Scientist: A tyrosine sits on a loop beside a helical face of our target, a MazG nucleotide pyrophosphohydrolase from the Microgenomates group. We have a minibinder with two helices to lay against that site.

The target sequence is: MNFEEFLEKARNIKEQYAQLNIVKGEQRWGYVNRTEALVGDVGDLMKMVMAKAGYREFPDLEKNLRHELVDCLWAIFVISDELGIRLENEVTPWLAEMQDKIIKEKQKTSK

The starting binder is: SREHRLEVERQMLETMAKYLGKLGETVEKIVALDGSEDLKFYNRLYDATLDEYKREIKPLRKELAEAEREEAQ

A model of the two together, with the target as the first chain:
């Protein structure tokens, strides 16, 4: 599955959850709500990263770490979708910019 | 109303900033420790702080939904 196919499936899943929330009498989440959820997800991710680094124990760490990374990715996607930002249109110029920064930094160090 | 939504959004942003600060301070203490009994205490403090954030943000989430419905009317 390529990145565009992933985003299309994720938009469909997001809409299905929105319809379930309506049926349950629950509110629709906007980008501020999605951002506060991401803060919680990052908090959980940091806990698992600390466990990976040896600062604590965490049950079933490898499975939960992989799941939490996907939760964070999902949160970023739904924020962008709520803001009308198509991430598939943003990643290519971002990668080109990062490559250019690397080239310029190498030029500064080759005297 | 728009005013109500903006006020709730401000409160949510302030809550996020408050708990990001508290979690950051707790991590700093954890990484400075060398496996002492204090490490277990600060790991429990981290967990409690994160749980407190999740409890405090929840009613604001509901209030935002109400404010957004009001604004849409």
């Amino acid at each position: 599955m390529n990145f565009e196919e992933f985003l299309e499936k994720a938009r469909n899943i997001k809409e299905q959850y929105a319809q379930l929330n309506i049926v349950k009498g629950e509110q629709r989440w906007g980008y501020v709500n999605r951002t506060e959820a991401l803060v919680g997800d990052v908090g959980d991710l940091m806990k698992m990263v600390m466990a990976k680094a040896g600062y604590r124990e965490f049950p079933d760490l490898e499975k939960n770490l992989r799941h939490e990374l996907v939760d964070c990715l999902w949160a970023i996607f739904v924020i962008s979708d709520e803001l009308g930002i198509r991430l598939e249109n943003e990643v290519t110029p971002w990668l080109a910019e990062m490559q250019d920064k690397i080239i310029k930094e190498k030029q500064k160090t080759s005297k | 109303s728009r005013e109500h939504r903006l006020e709730v959004e401000r409160q949510m942003l302030e809550t996020m900033a408050k708990y990001l600060g508290k979690l950051g301070e707790t991590v700093e203490k954890i990484v400075a420790l060398d496996g002492s009994e204090d490490l277990k205490f600060y790991n429990r403090l981290y967990d409690a702080t994160l749980d407190e954030y999740k409890r405090e943000i929840k009613p604001l989430r509901k209030e935002l939904a109400e404010a957004e419905r009001e604004e849409a009317q």

Colleague: Every structure and outcome here is computed, and nothing is measured. Each round mutates the binder and is compared with the best design so far. Only improvements carry forward.

Scientist: Take asparagine in place of Asp47, tyrosine in place of Leu50 and glutamate in place of Arg61, all in the second helix. If built, would that beat the starting design?

Colleague: Probably not; it is predicted to fall far short. No reliable pose emerges. The mutations remove Asp47's salt bridges to target Lys47 and Arg56, enlarge the residue over target Gly43 and Asp44, and reverse the charge facing target Glu36. Any could be responsible.

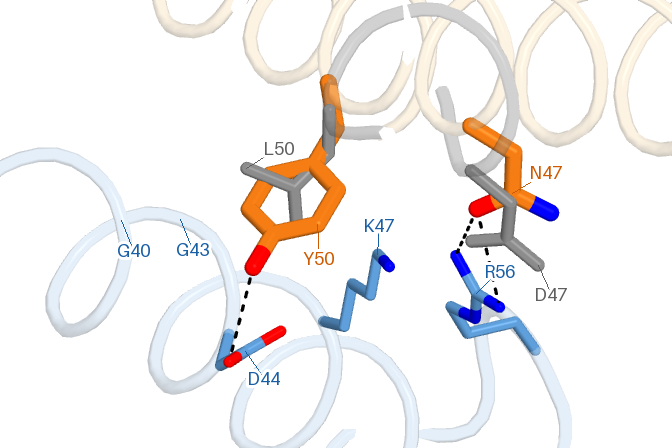
Tyrosine in place of Leu50 and asparagine in place of Asp47 near target Gly43, Asp44, Lys47 and Arg56, with old side chains gray, new ones orange and the target blue. Here and below, any dashes link polar atoms that lie close in one sampled model; the text follows the consensus of the predictions, so the two can differ.

Scientist: Do alanine in place of Glu25, histidine in place of Asp34 and arginine in place of Lys54 favour binding or disfavour it?

Colleague: Neither, the predictions suggest. Position 25 makes no steady contact. His34, in the binder's loop, reaches target Tyr55, where binder Leu39 replaces Val31 as a neighbour. Arg54 keeps the salt bridge to target Asp44 and adds packing and a backbone hydrogen bond at target Gly40.

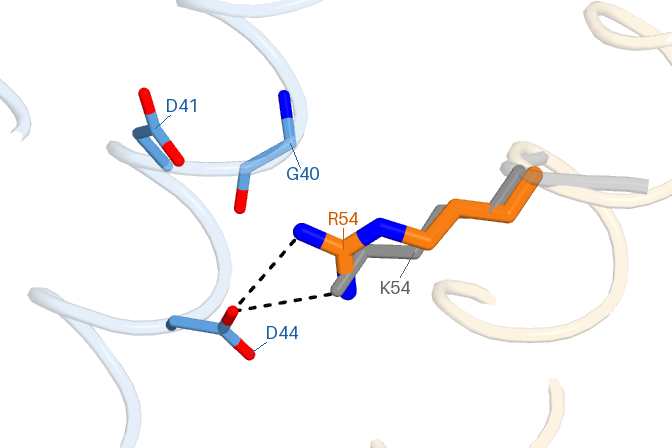
Arginine in place of Lys54, with target Gly40, Asp41 and Asp44.

Scientist: Do tryptophan in place of Asp47, tyrosine in place of Ala65 and glutamine in place of Glu68 improve complementarity?

Colleague: No, predicted binding worsens greatly, with no dependable pose. Tryptophan cannot make aspartate's salt bridges, and tyrosine may crowd target Gln27, which Ala65 rests against. Glu68 only grazes the target. Their effects can't be separated.

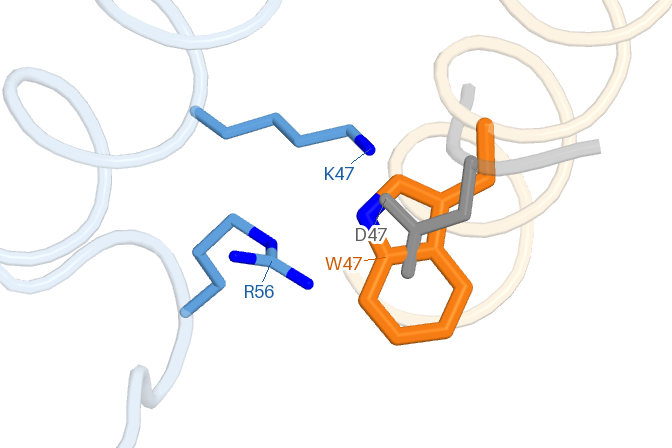
Tryptophan in place of Asp47, with target Lys47 and Arg56.

Scientist: Would tyrosine in place of Leu64, late in the second helix, make the binder better?

Colleague: Probably not; it looks unchanged. Leucine brushes target Asn33, while the larger ring packs against target Val32 and Asn33, apparently to little benefit.

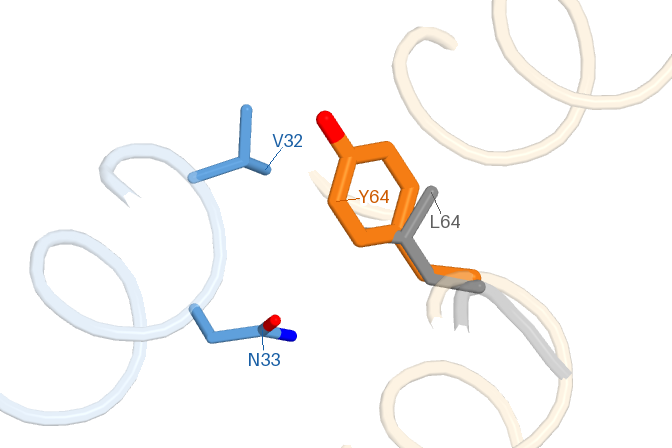
Tyrosine in place of Leu64, with target Val32 and Asn33.

Scientist: True or false: glutamate in place of Ala48, arginine in place of Lys54 and tyrosine in place of Leu64 would together outperform the best design so far.

Colleague: True, by prediction, and all three carry forward. Arg54 again engages target Gly40 and Asp44, Tyr64 lies against target Val32, and position 48 makes no steady contact. Arg54 and Tyr64 each appeared in a tie earlier, so no single mutation gets the credit.

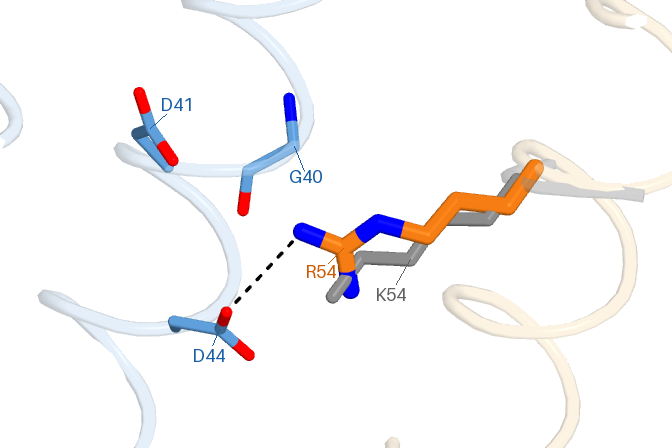
Arginine in place of Lys54, beside target Gly40, Asp41 and Asp44.

Scientist: Does histidine in place of Asp34, on its own, gain or lose affinity?

Colleague: Neither; predicted affinity is conserved. The ring meets target Tyr55, which aspartate doesn't, while binder Val27 loses touch with target Met46.

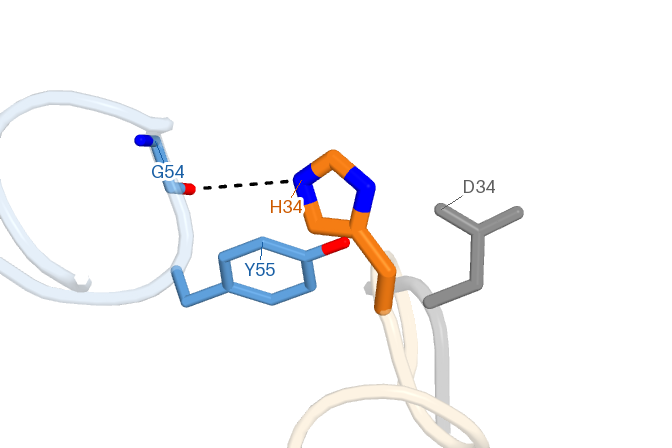
Histidine in place of Asp34, with target Gly54 and Tyr55.

Scientist: Assuming we built lysine in place of Arg61, would it beat the best design so far?

Colleague: Probably not; it is expected to fall short. Both residues pack on target Trp29 and form a salt bridge with target Glu36, so the contacts don't explain the drop. Perhaps arginine's flat, broad tip suits these partners better.

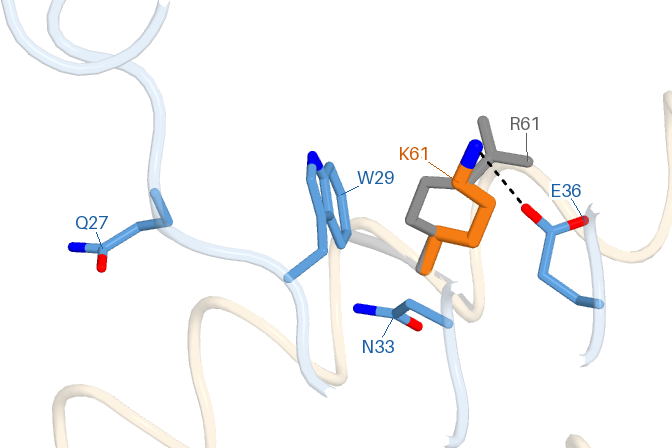
Lysine in place of Arg61, with target Trp29 and Glu36.

Scientist: Is binding favoured or disfavoured by tryptophan in place of Asp47, asparagine in place of Arg61 and tryptophan in place of Glu68?

Colleague: Strongly disfavoured in the model, which finds no convincing pose. Position 68 is peripheral, but the other mutations remove the charges that pair with target Lys47, Arg56 and Glu36, a plausible cause.

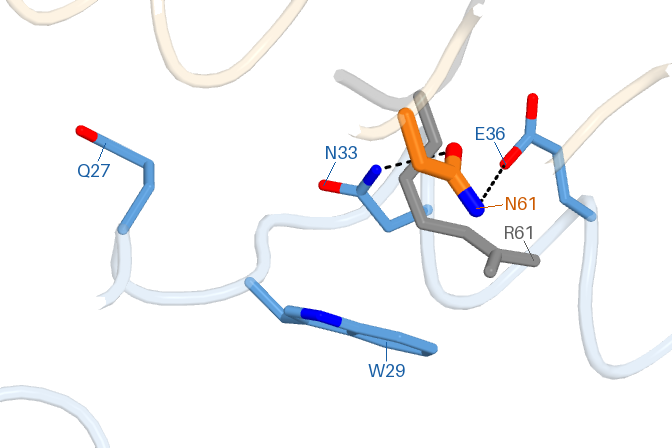
Asparagine in place of Arg61, with target Trp29 and Glu36.

Scientist: In the first helix, do asparagine in place of Glu9, lysine in place of Met16 and alanine in place of Val27 improve the fit?

Colleague: No, computed binding is far worse, and the pose is uncertain. Glu9 lies against target Val32, Met16 covers target Thr35, Glu36 and Val39, and Val27 meets target Met46 and Met50. Shortening side chains and adding charge may spoil this largely nonpolar packing.

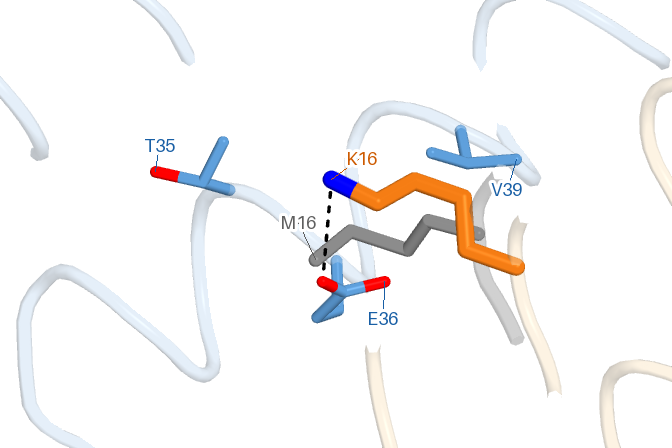
Lysine in place of Met16, with target Thr35, Glu36 and Val39.

Scientist: Would glutamate in place of Leu50 make a better binder?

Colleague: Probably not; it looks worse. Leucine packs over target Gly43 and Asp44. Glutamate gains a salt bridge to target Lys47 but puts its negative charge near that aspartate, and binder Tyr46 and Arg54 lose contacts with the target's glycines. Repulsion and poorer packing likely outweigh the gain.

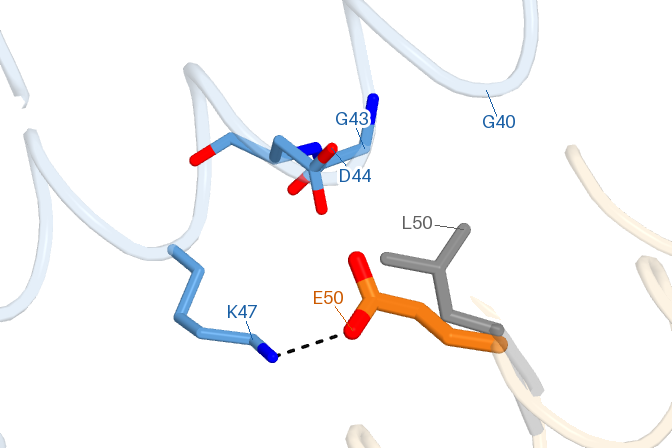
Glutamate in place of Leu50, with target Gly43, Asp44 and Lys47.

Scientist: True or false: aspartate in place of Leu50, proline in place of Arg54 and tyrosine in place of Arg61 would outperform the best design so far.

Colleague: False; it is predicted to underperform badly, without a trustworthy pose. An acid again faces target Asp44, the arginine salt bridges to target Asp44 and Glu36 are removed, and proline may kink the helix.

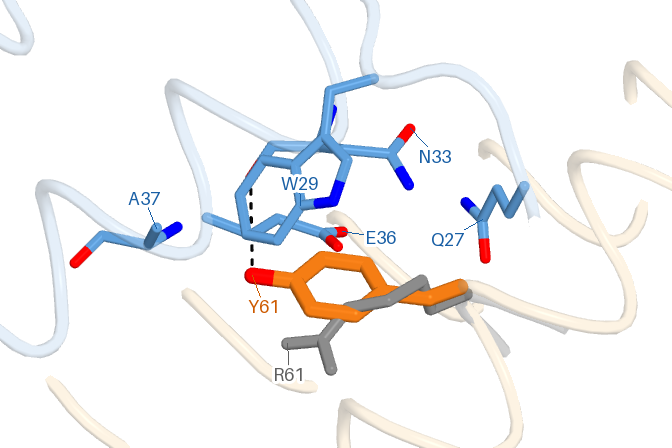
Tyrosine in place of Arg61, with target Trp29, Asn33 and Glu36.

Scientist: Explain whether phenylalanine in place of Leu13, in the first helix, gains or loses affinity.

Colleague: It gains predicted affinity and carries forward. Leucine has no steady target contact, whereas phenylalanine reaches target Val32. The larger ring probably helps by covering that nonpolar side chain.

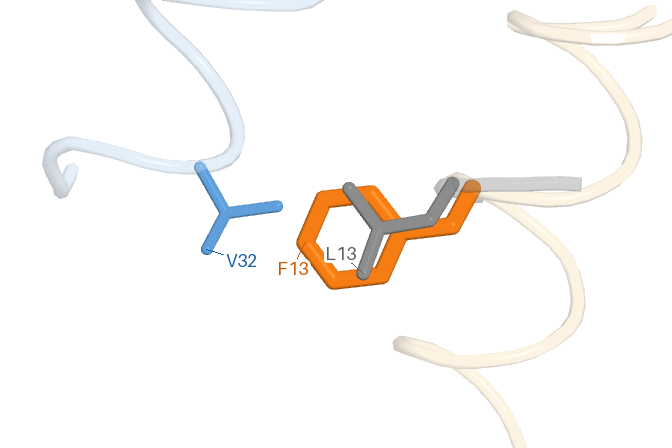
Phenylalanine in place of Leu13, with target Val32.

Scientist: If built, would methionine in place of Phe13, histidine in place of Leu50 and lysine in place of Arg69 beat the best design so far?

Colleague: Probably not; it should fall far short. Met13 hardly reaches target Val32. His50 hydrogen-bonds to target Asp44, but binder Arg54 loses its hydrogen bond to target Gly40. Lys69 keeps arginine's contact with target Gln27. The blame can't be assigned.

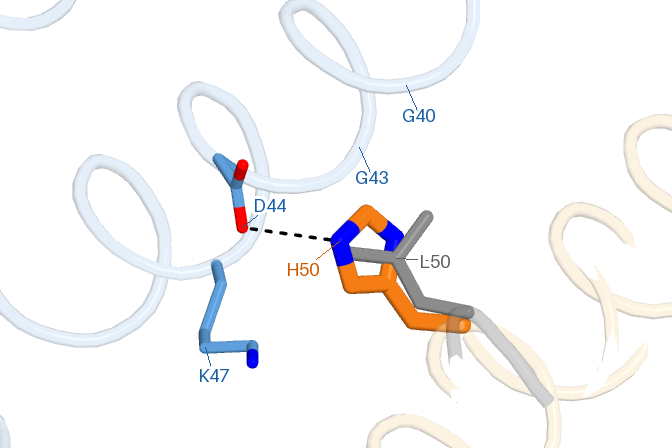
Histidine in place of Leu50, with target Gly40, Gly43 and Asp44.

Scientist: Does tyrosine in place of Arg61, alone, favour binding or disfavour it?

Colleague: It is predicted to disfavour it strongly. Tyrosine hydrogen-bonds to the backbone of target Asn33 and Ala37, but gives up the packing on target Trp29 and the salt bridge to target Glu36. Those seem to matter more.

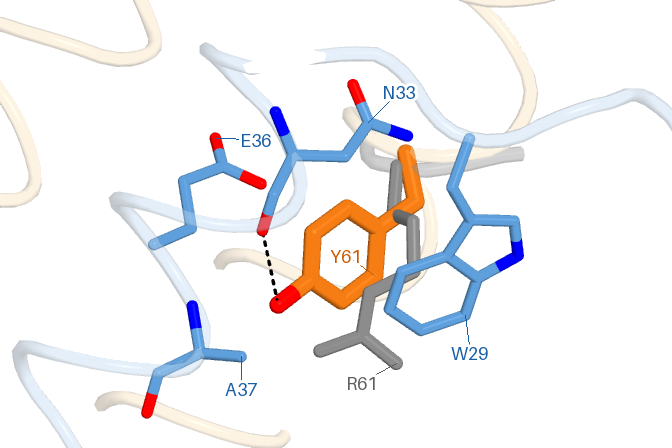
Tyrosine in place of Arg61, with target Trp29, Asn33, Glu36 and Ala37.

Scientist: Is complementarity improved by arginine in place of His4, histidine in place of Asp34 and glutamine in place of Glu68?

Colleague: No, modelled binding is about the same. Position 4 has no steady contact, and position 68 skims target Asn33 either way. Binder His34 and Leu39 settle against target Tyr55 without evident benefit.

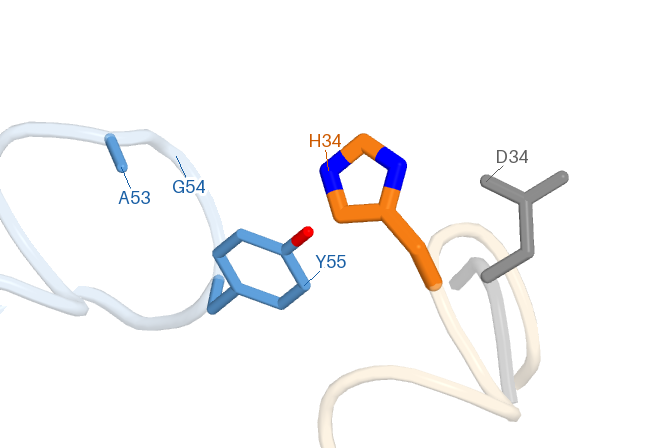
Histidine in place of Asp34, with target Ala53, Gly54 and Tyr55.

Scientist: Would tryptophan in place of Tyr46, in the second helix, improve the binder?

Colleague: Probably not; it looks far worse. Both rings hydrogen-bond to the backbone of target Gly43 and pack there and against target Met46, Lys47 and Met50. However, binder Val27 loses target Met50, and binder Arg69 loses target Gln27. The extra bulk may shift the binder.

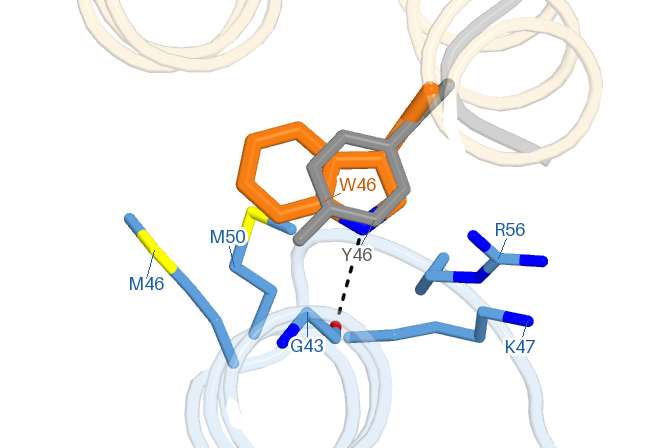
Tryptophan in place of Tyr46, with target Gly43, Met46, Lys47 and Met50.

Scientist: True or false: valine in place of Leu33, histidine in place of Asp34 and glycine in place of Pro59 would outperform the best design so far.

Colleague: True, according to the prediction, and all three are kept. His34 packs on target Tyr55, though alone it only tied earlier. Positions 33 and 59, in the first and second helices, make no steady contact, and binder Arg69 leaves target Gln27. The contacts don't explain the gain.

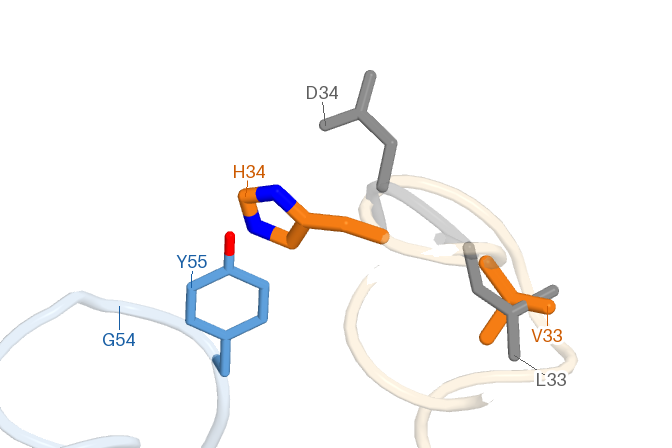
Histidine in place of Asp34 and valine in place of Leu33, with target Gly54 and Tyr55.

Scientist: Is affinity gained or lost with phenylalanine in place of Glu9, methionine in place of Leu20 and asparagine in place of Leu39?

Colleague: Much predicted affinity is lost, and no firm pose remains. Glu9 rests on target Val32, Leu20 on target Val39, and Leu39 grazes target Tyr55. Reshaping any of them might disturb the packing.

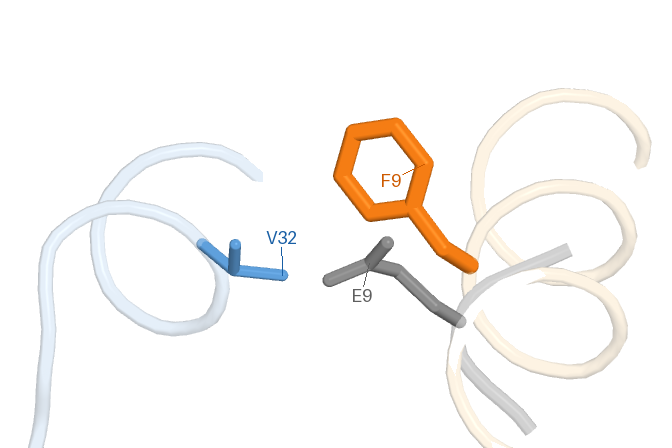
Phenylalanine in place of Glu9, with target Val32.

Scientist: Assuming we built aspartate in place of Glu9, would it beat the best design so far?

Colleague: Probably not; it is predicted to fall far short. The charge is the same, but the shorter chain scarcely reaches target Val32, and new contacts from binder Leu50 and Tyr53 don't compensate. Glutamate's length may matter, as may aspartate's poorer fit in helices.

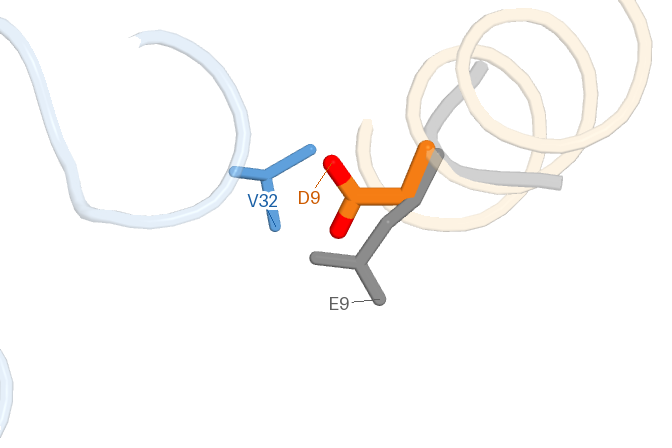
Aspartate in place of Glu9, with target Val32.

Scientist: Which design is best overall?

Colleague: The one with Phe13, Val33, His34, Glu48, Arg54, Gly59 and Tyr64. It is predicted to bind far better than the start, with a confidently modelled interface.

Its sequence is: SREHRLEVERQMFETMAKYLGKLGETVEKIVAVHGSEDLKFYNRLYDETLDEYRREIKGLRKEYAEAEREEAQ

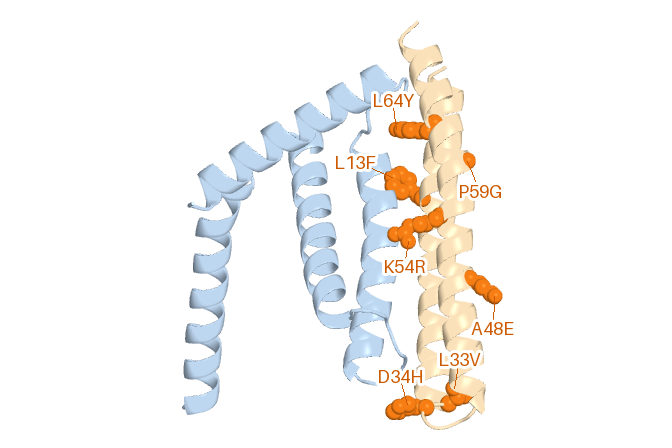
The whole final complex, with the target pale blue, the binder pale orange and side chains that differ from the start as orange spheres.

Scientist: What does this target want from a binder?

Colleague: The predictions favour covering target Val32 with binder Glu9 and Phe13, and Tyr46 and Leu50 lying over target Gly43. They favour arginine at binder position 61, against target Trp29 and Glu36. The best design also pairs its Asp47 with target Lys47 and Arg56, and its Arg54 with target Asp44, while its nonpolar Met16, Leu20 and Val27 cover target Val39 and Met50. Those positions changed only in combinations, so their individual importance is less certain.

The predictions argue against aspartate at binder position 9, tryptophan at 46, an acid at 50, and lysine or tyrosine at 61. Extra contacts at the edges, from His34 or Tyr64 alone, bring no predicted gain.